Nanobody design against a cupin domain protein

The target is an (S)-ureidoglycine aminohydrolase cupin domain-containing protein from Burkholderiales.

Target sequence: MSIQKLESSSVAPTHTLPDWGAVGLPLGEPVCQLRGQKMVLPLNNQPEVGLWECSPGRFRRQVVSAETMHVLSGDAVFTPDGGAPVALCQGDVYFFPANTTGEWEIRSTMRKVYVLFKQD

Starting nanobody binder, numbered sequentially along the chain: QVQLQESGGGLVQAGGSLRLSCAASGSTVSLNFVTWYRQAPGKQREWVATMVVGGKTYYASSVEGRFTLSRDNAKNTVYLQMNSLKPEDTAVYYCNLEEDHDSYWGQGTQVTVSS

This is the structural model for those sequences.
């Protein structure tokens, strides 16, 4: 097993990240655009590790796998269904349980490193 | 690898109906976050409808009350029932499956509504 690296994750310019297209369920305009890069791991990419970046806007999201997020830049609010809004701030780490549903408001382009913990 | 295939498009008169299908193959991935988009020539791709986990559905205001999503788990297929079709519904319809940070698209099916 070798050490793997996600190069320049906090400083890479937005335009250098692969385009992942628009969010699935936008809630008006502007429509959030996604960019990101998955780490290539030798054993079926489990857990999945990657970089995710989202332009400003609002959208509805389900988090199927449990996910840990480290916010590298930007700011956003996630409001879980039936719960209070949660602010996501640069520098903090958040854990989203599997099957979390709710709404994102991306206030400034947000970039995160994430780890997805898929069901065994 | 997951593959999505749309079907059910065609030519129909205004006021008519069509049912589109989005079938998954090549994997056992559940169709739990499926979105229909449409794109007319020279226009941007437009969100039409989404089914999320648990079966809750959402519709663009332009189609609400006329279009209905449903799912057949045995066939691993999501349907878009389109009623009261209008010429402005003419487009290529695409289905999209999202799972975590993966996104899968079909090749599209043409719907043409004549006046």
């Amino acid at each position: 097993m070798s050490i793997q690296k996600l190069e320049s994750s906090s400083v890479a310019p937005t335009h250098t990240l692969p385009d992942w297209g628009a969010v699935g369920l936008p809630l008006g305009e502007p429509v959030c655009q996604l960019r990101g890069q998955k780490m290539v791991l030798p054993l079926n990419n489990q857990p999945e590790v990657g970089l995710w970046e989202c332009s400003p806007g609002r959208f509805r999201r389900q988090v199927v796998s449990a996910e840990t997020m480290h916010v590298l830049s930007g700011d956003a609010v996630f409001t879980p269904d039936g719960g209070a809004p949660v602010a996501l701030c640069q520098g903090d780490v958040y854990f989203f349980p599997a099957n979390t549903t709710g709404e994102w408001e991306i206030r400034s382009t947000m970039r995160k490193v994430y780890v997805l913990f898929k069901q065994d | 690898q997951v593959q999505l295939q749309e079907s059910g498009g065609g030519l129909v008169q205004a006021g008519g109906s069509l049912r589109l299908s989005c079938a998954a193959s090549g994997s056992t991935v559940s169709l739990n976050f499926v979105t229909w988009y449409r794109q007319a020539p020279g226009k941007q791709r437009e969100w039409v409808a989404t089914m999320v986990v648990g079966g809750k559905t959402y519709y663009a205001s332009s189609v609400e009350g006329r279009f209905t999503l449903s799912r057949d788990n045995a066939k691993n297929t999501v349907y878009l029932q389109m009623n009261s079709l209008k010429p402005e519904d003419t487009a290529v319809y695409y289905c999209n499956l999202e799972e975590d940070h993966d996104s899968y698209w079909g090749q599209g099916t043409q719907v043409t509504v004549s006046s």

All structures and outcomes here are computed predictions, and none has been tested by experiment.

1. With the binder's Asp100 changed to Gly, predicted binding is weaker than for the starting design. In CDR3, Asp100 hydrogen-bonds to the side chain and backbone of target Ser65 and packs against Ser65 and Leu116, while its own backbone bonds to target Arg61. Glycine has no side chain and makes a loop more flexible, and the variant has no reliable modelled pose. Asp100 stays.

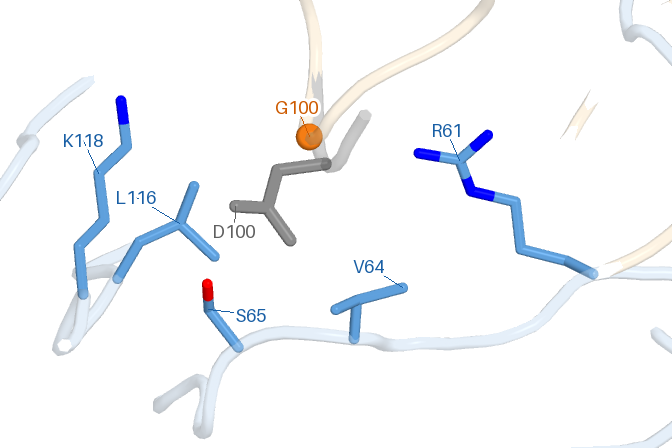
Asp100 to Gly near target Arg61, Ser65 and Leu116, with the old side chain gray, the new one orange and target residues blue. These views use one predicted model apiece and draw its polar contacts as dashes; the description keeps to bonds found in a majority of the models.

2. If Asp100 to Val is applied to the binder, binding is expected to go down. Valine could in principle pack against target Leu116, but its side chain cannot accept hydrogen bonds from Ser65. The complex is too uncertain to interpret, and the mutation is dropped.

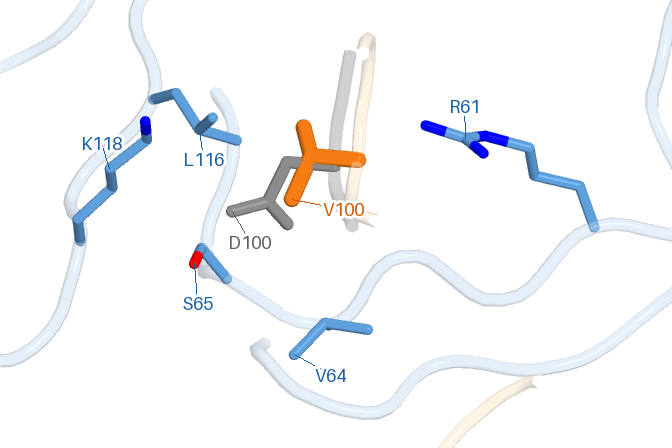
Asp100 to Val, with target Arg61, Ser65 and Leu116.

3. It seems that Asp100 to Glu makes little difference to predicted binding. Glutamate keeps the hydrogen bonds to target Arg61 and Ser65 and the packing on Leu116, though it no longer packs on Ser65. Elsewhere, binder Phe33 gains contact with target Gly24. The site appears to tolerate a longer side chain that still ends in a carboxylate, but with no clear gain, Asp100 stays.

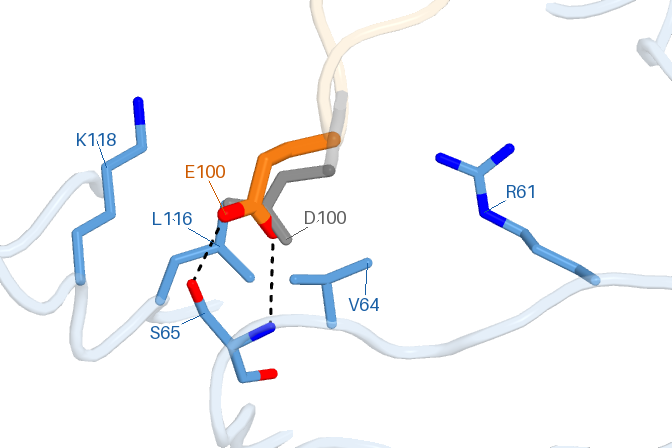
Asp100 to Glu, with target Arg61, Ser65 and Leu116.

4. With Asp100 to Ser in place, modelled binding is weaker than for the best design so far, still the starting sequence. No dependable pose emerges. Serine can form hydrogen bonds but is short and neutral, so polarity alone seems a poor substitute for a carboxylate beside target Ser65. The mutation is not kept.

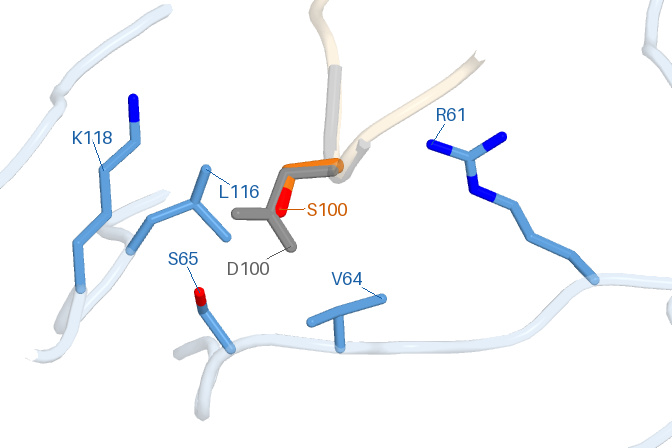
Asp100 to Ser, with target Arg61, Ser65 and Leu116.

5. If the binder's Asp102 is changed to Glu, binding is predicted to stay about flat. Either acid at this CDR3 position forms a salt bridge with target Lys38 and sits near the like charge of target Glu48. The extra length leaves both the attraction and the possible repulsion in place, and Asp102 stays.

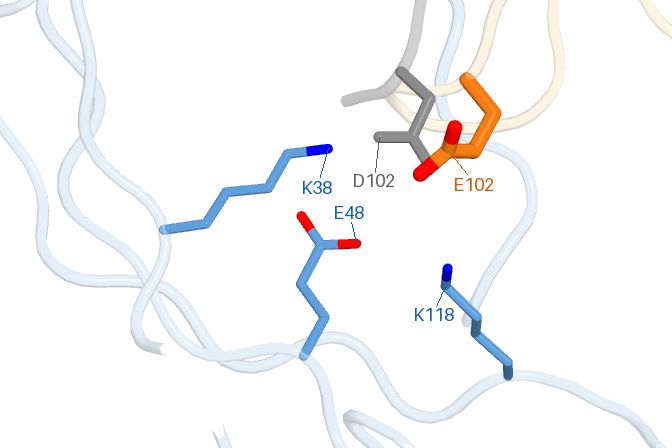
Asp102 to Glu, with target Lys38, Glu48 and Lys118.

6. Thr35 to Ile, in the binder's CDR1, appears favorable to predicted binding. Threonine only grazes target Gly24, whereas isoleucine packs against it. Glycine leaves its stretch of backbone exposed, and the larger nonpolar side chain probably covers it better. Binder Asp100 also gains packing on target Val63 and loses its backbone bond to Arg61, while binder Val53 stops packing on target Gln62. Ile35 is carried forward in the new best design so far.

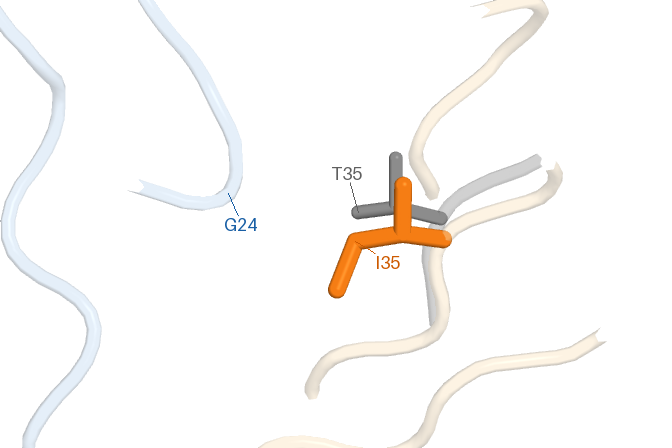
Thr35 to Ile, with target Gly24.

7. With binder Phe33 changed to Asn, predicted binding is far weaker than for the best design so far. In that design, this CDR1 ring packs against target Gln62. Asparagine replaces a broad nonpolar face with a small polar group, and the variant cannot be placed on the target with confidence. Lost packing is a plausible cause, and Phe33 stays.

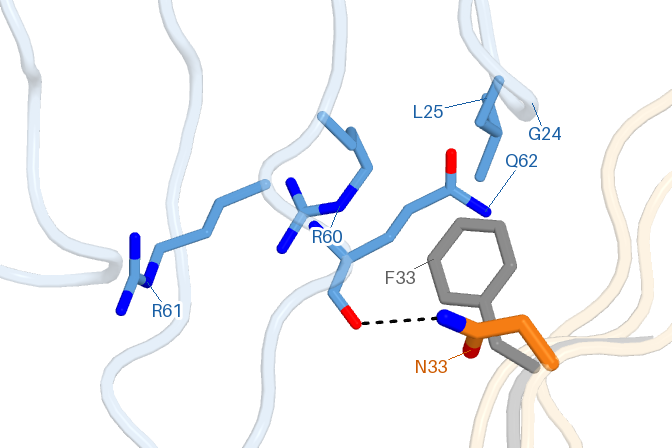
Phe33 to Asn, with target Leu25, Arg60 and Gln62.

8. If Phe33 to Leu is applied, binding is expected to fall. Leucine still packs on target Gln62, but binder Tyr58 loses its packing on target Arg60, and binder Asp100 loses its packing on target Val63. A smaller, nonaromatic side chain may support the surrounding interface less well, even though it is hydrophobic. The mutation is discarded.

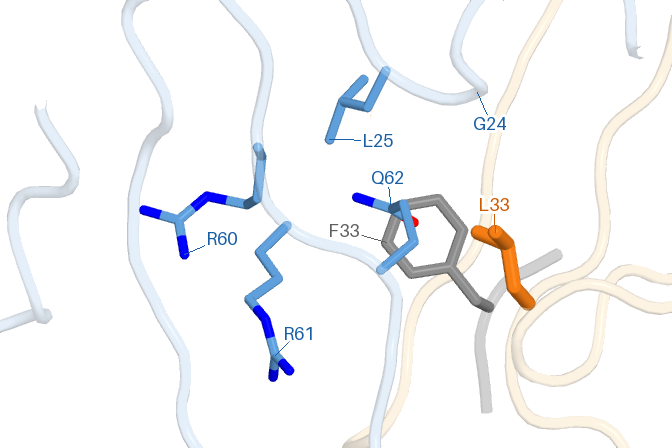
Phe33 to Leu, with target Leu25, Arg60 and Gln62.

9. It seems that Thr50 to Ile, in the binder's CDR2, is strongly unfavorable to predicted binding. In the best design so far, threonine both packs on target Leu25 and hydrogen-bonds to the backbone of Gly24. Isoleucine removes the hydroxyl and adds bulk, and either could matter, since there is no trustworthy pose to tell them apart. Thr50 stays.

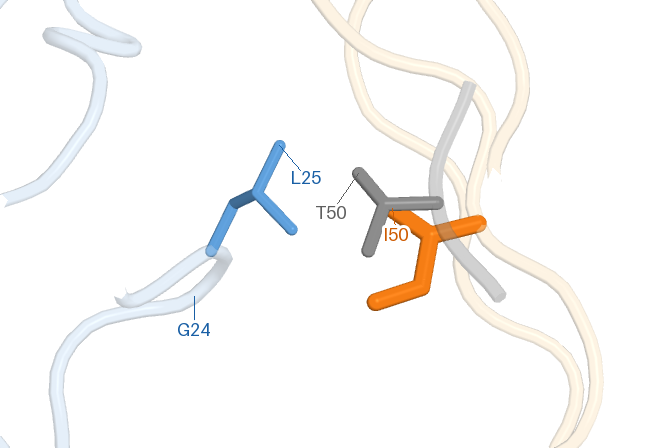
Thr50 to Ile, with target Gly24 and Leu25.

10. With Asp100 to Ala in the binder, computed binding is far weaker than for the best design so far. With Ile35 present, the aspartate hydrogen-bonds to the backbone of target Val64 and Ser65 and to the Ser65 side chain, and packs on Val63 and Leu116. A methyl group cannot make those bonds, and the modelled complex becomes unreliable. This again points to a need for the carboxylate, so Asp100 stays.

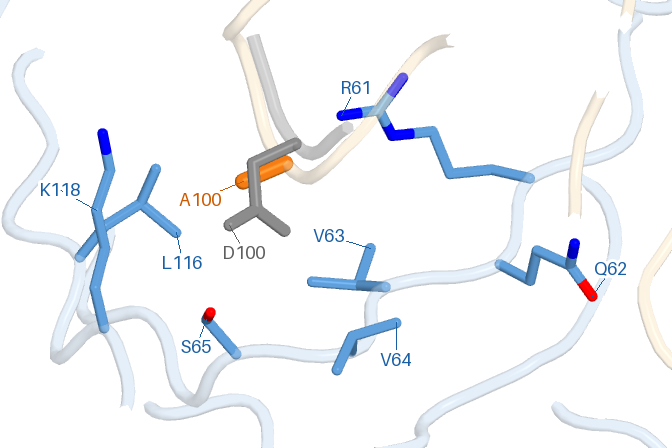
Asp100 to Ala, with target Val63, Val64, Ser65 and Leu116.

11. If Glu98 to Tyr is applied to the binder's CDR3, binding is predicted to go down. In the best design so far, the glutamate only brushes target Ala22, Gly24 and Gln62. Tyrosine packs on target Leu34 and Gln62 and bonds to Gln62 through its backbone. Binder Tyr37, Val52 and Tyr58 also gain contacts, with target Val23, Leu25 and Leu27 respectively. These additions do not explain the decline, and the mutation is dropped.

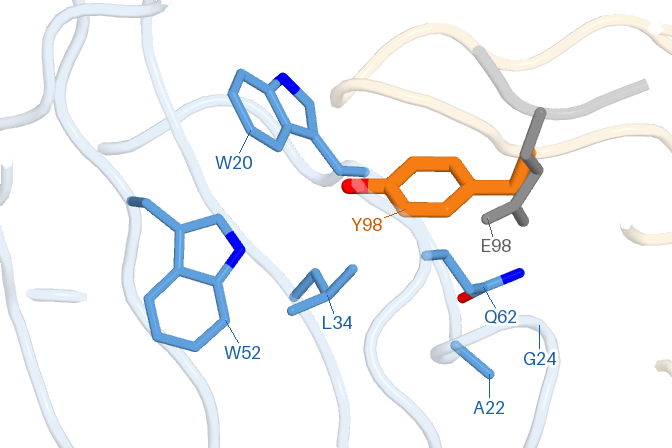
Glu98 to Tyr, with target Ala22, Leu34 and Gln62.

12. Phe33 to Val in the binder looks highly unfavorable to predicted binding. Valine still packs on target Gln62, so the contacts alone do not account for the size of the loss. It fares worse than the larger leucine, which suggests that the amount of surface offered here matters. Phe33 stays.

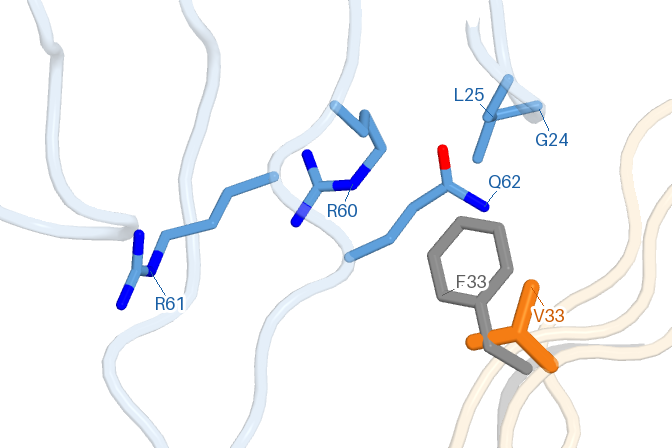
Phe33 to Val, with target Leu25, Arg60 and Gln62.

13. With binder Glu98 shortened to Asp, modelled binding is far weaker than for the best design so far, and no credible pose is found. The glutamate's light contacts with target Ala22, Gly24 and Gln62 give little warning of this. The charge is unchanged, so reach may be the issue, with the carboxylate now held closer to the binder's backbone. The mutation is not kept.

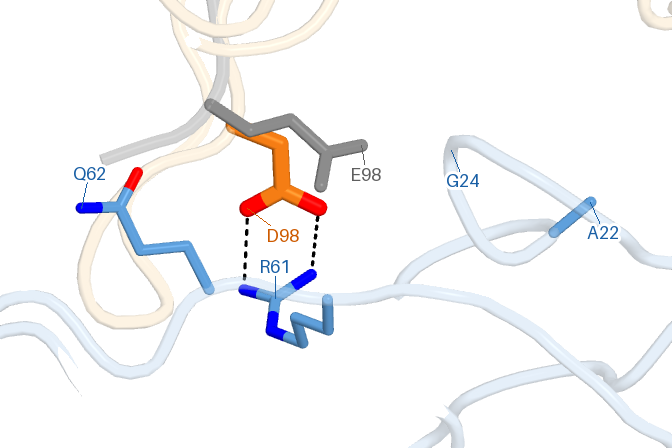
Glu98 to Asp, with target Ala22, Gly24, Arg61 and Gln62.

14. If Tyr58 to Asn is applied to the binder, binding is expected to drop sharply. This CDR2 tyrosine packs on target Leu25 and Arg60, and an aromatic ring suits both a leucine and the long, flat-ended side chain of arginine. Asparagine is polar and much smaller, and the variant's placement is uncertain. Tyr58 stays.

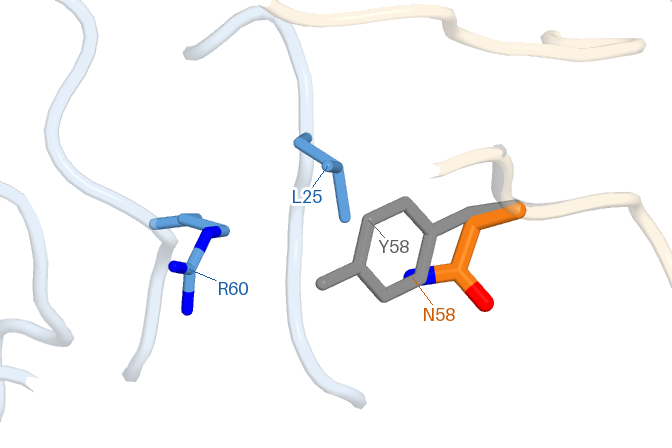
Tyr58 to Asn, laid onto the earlier design's pose, with target Leu25 and Arg60.

15. It seems that Tyr58 to Ala is very unfavorable to predicted binding. Alanine removes the ring that lies against target Leu25 and Arg60, and again there is no dependable pose. Since both a polar and a nonpolar small residue fare badly, the ring's packing surface is probably what counts. The binder keeps Tyr58.

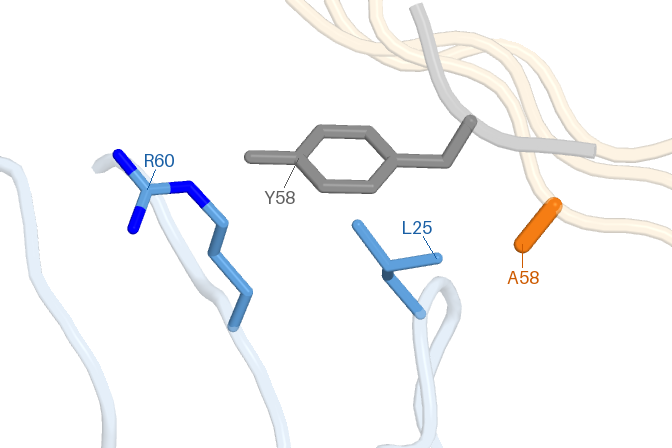
Tyr58 to Ala, with target Leu25 and Arg60.

16. With Glu98 to Asn in the binder, predicted binding is far weaker than for the best design so far. The complex cannot be modelled with confidence. Asparagine is neutral but about as short as aspartate, so their shared decline suggests too little reach toward target Ala22 and Gln62, whatever the charge. Glu98 stays.

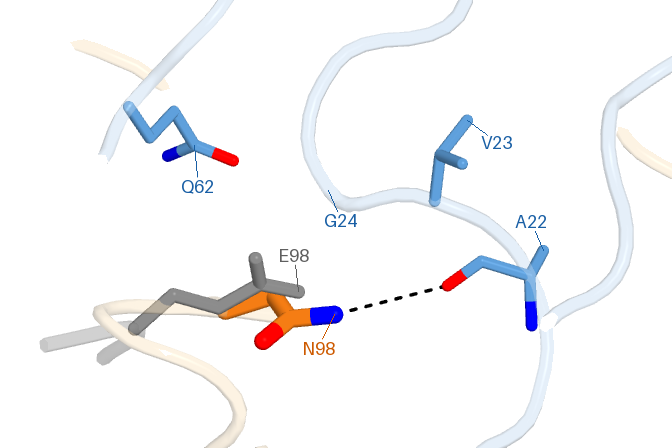
Glu98 to Asn, with target Ala22, Gly24 and Gln62.

17. If the binder's Val52 is changed to Gly, binding is predicted to stay roughly level. This CDR2 valine has only marginal contact with target Leu25, and glycine makes no consistent contact at all. Binder Glu98 gains a hydrogen bond to target Gln62. The valine seems to contribute little, but removing it brings no clear benefit, so it stays.

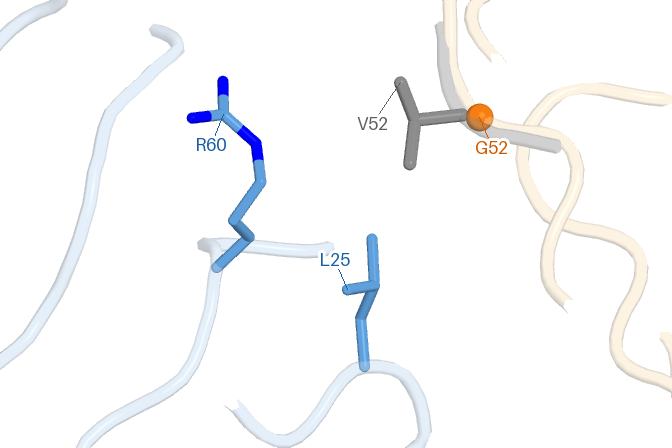
Val52 to Gly, with target Leu25 and Arg60.

18. Phe33 to Trp in the binder appears favorable to predicted binding. Where phenylalanine packs only on target Gln62, tryptophan spreads across Leu25, Arg60, Arg61 and Gln62 and hydrogen-bonds to Gln62. The broader ring probably fills this site better, in keeping with the losses from smaller residues.  Binder Tyr37 gains a bond to the backbone of target Ala22, and target Arg61 gains a salt bridge with binder Glu98 and a bond to the backbone of binder Asp100. Binder Tyr58 and Asp100 stop packing on target Arg60 and Val63, respectively. Trp33 joins Ile35 in the best design so far.

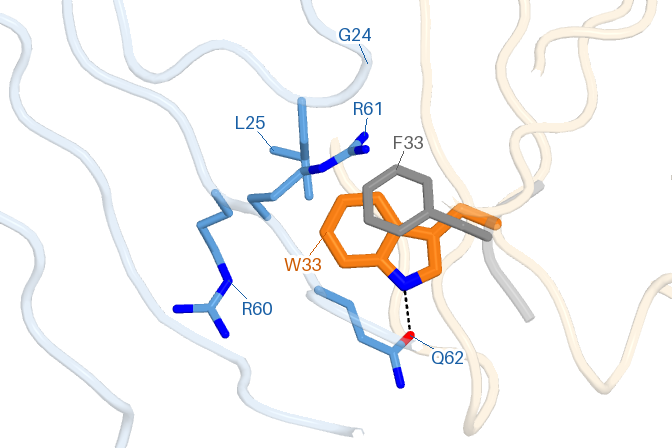
Phe33 to Trp, with target Leu25, Arg60, Arg61 and Gln62.

19. With binder Glu98 changed to Arg, predicted binding is far stronger than for the best design so far. The salt bridge with target Arg61 disappears, and arginine instead hydrogen-bonds to the backbone of target Ala22 and packs on Gln62. Binder Trp33 gains packing on target Gly24, while hydrogen bonds are lost from binder Trp33, Asp100 and His101 to target Gln62, Arg61 and Glu67, respectively. A long, flexible hydrogen-bond donor may suit this space better than short side chains or a rigid tyrosine, though the contacts only partly explain so large a gain. Arg98 is kept.

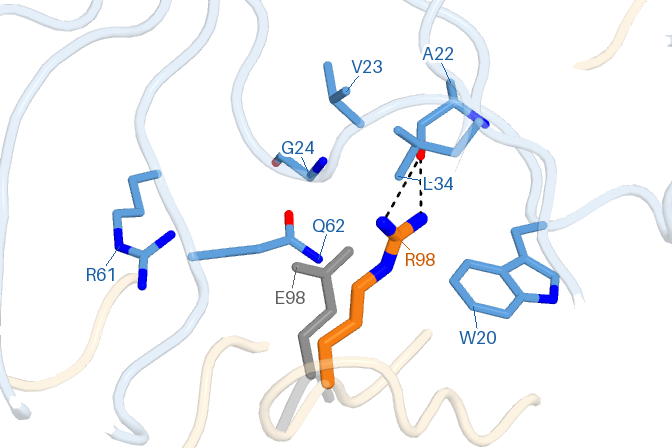
Glu98 to Arg, with target Ala22, Gly24, Arg61 and Gln62.

The best design overall combines Thr35 to Ile, Phe33 to Trp and Glu98 to Arg. It is predicted to bind far better than the starting design, and its interface is modelled with confidence.

Final sequence: QVQLQESGGGLVQAGGSLRLSCAASGSTVSLNWVIWYRQAPGKQREWVATMVVGGKTYYASSVEGRFTLSRDNAKNTVYLQMNSLKPEDTAVYYCNLREDHDSYWGQGTQVTVSS

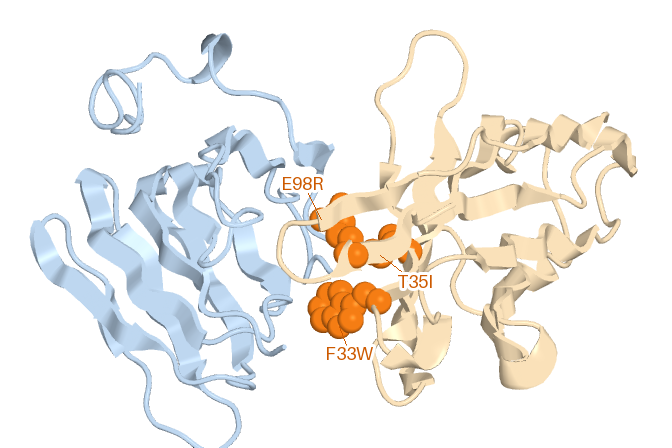
The final complex, with the target pale blue, the binder pale orange and the side chains that differ from the start as orange spheres.

For this target, the predictions favor broad packing across Gly24, Leu25 and the stretch from Arg60 to Gln62. On the binder, that means a large aromatic residue at 33, with tryptophan the best tried, isoleucine at 35 over target Gly24, and tyrosine at 58 against target Leu25. They also favor hydrogen bonds to the target's backbone: binder Thr50 reaches Gly24, Arg98 reaches Ala22, and a carboxylate at 100 engages Val64 and Ser65. Arg98 is tested only alongside Trp33 and Ile35, so its benefit may depend on them.

Either acid serves at binder position 102, where the final aspartate pairs with target Lys38 and Lys118 despite lying near Glu48. Binder His101 packs on target Trp20, Tyr114 and Leu116, while framework Tyr37 bonds to the backbone of target Ala22 and Val23 and framework Trp47 packs on target Pro26. These three binder residues are never varied, so their importance is inferred from the structure alone.

The predictions argue against smaller side chains at binder positions 33 and 58, isoleucine at 50, aspartate, asparagine or tyrosine at 98, and loss of the acid at 100.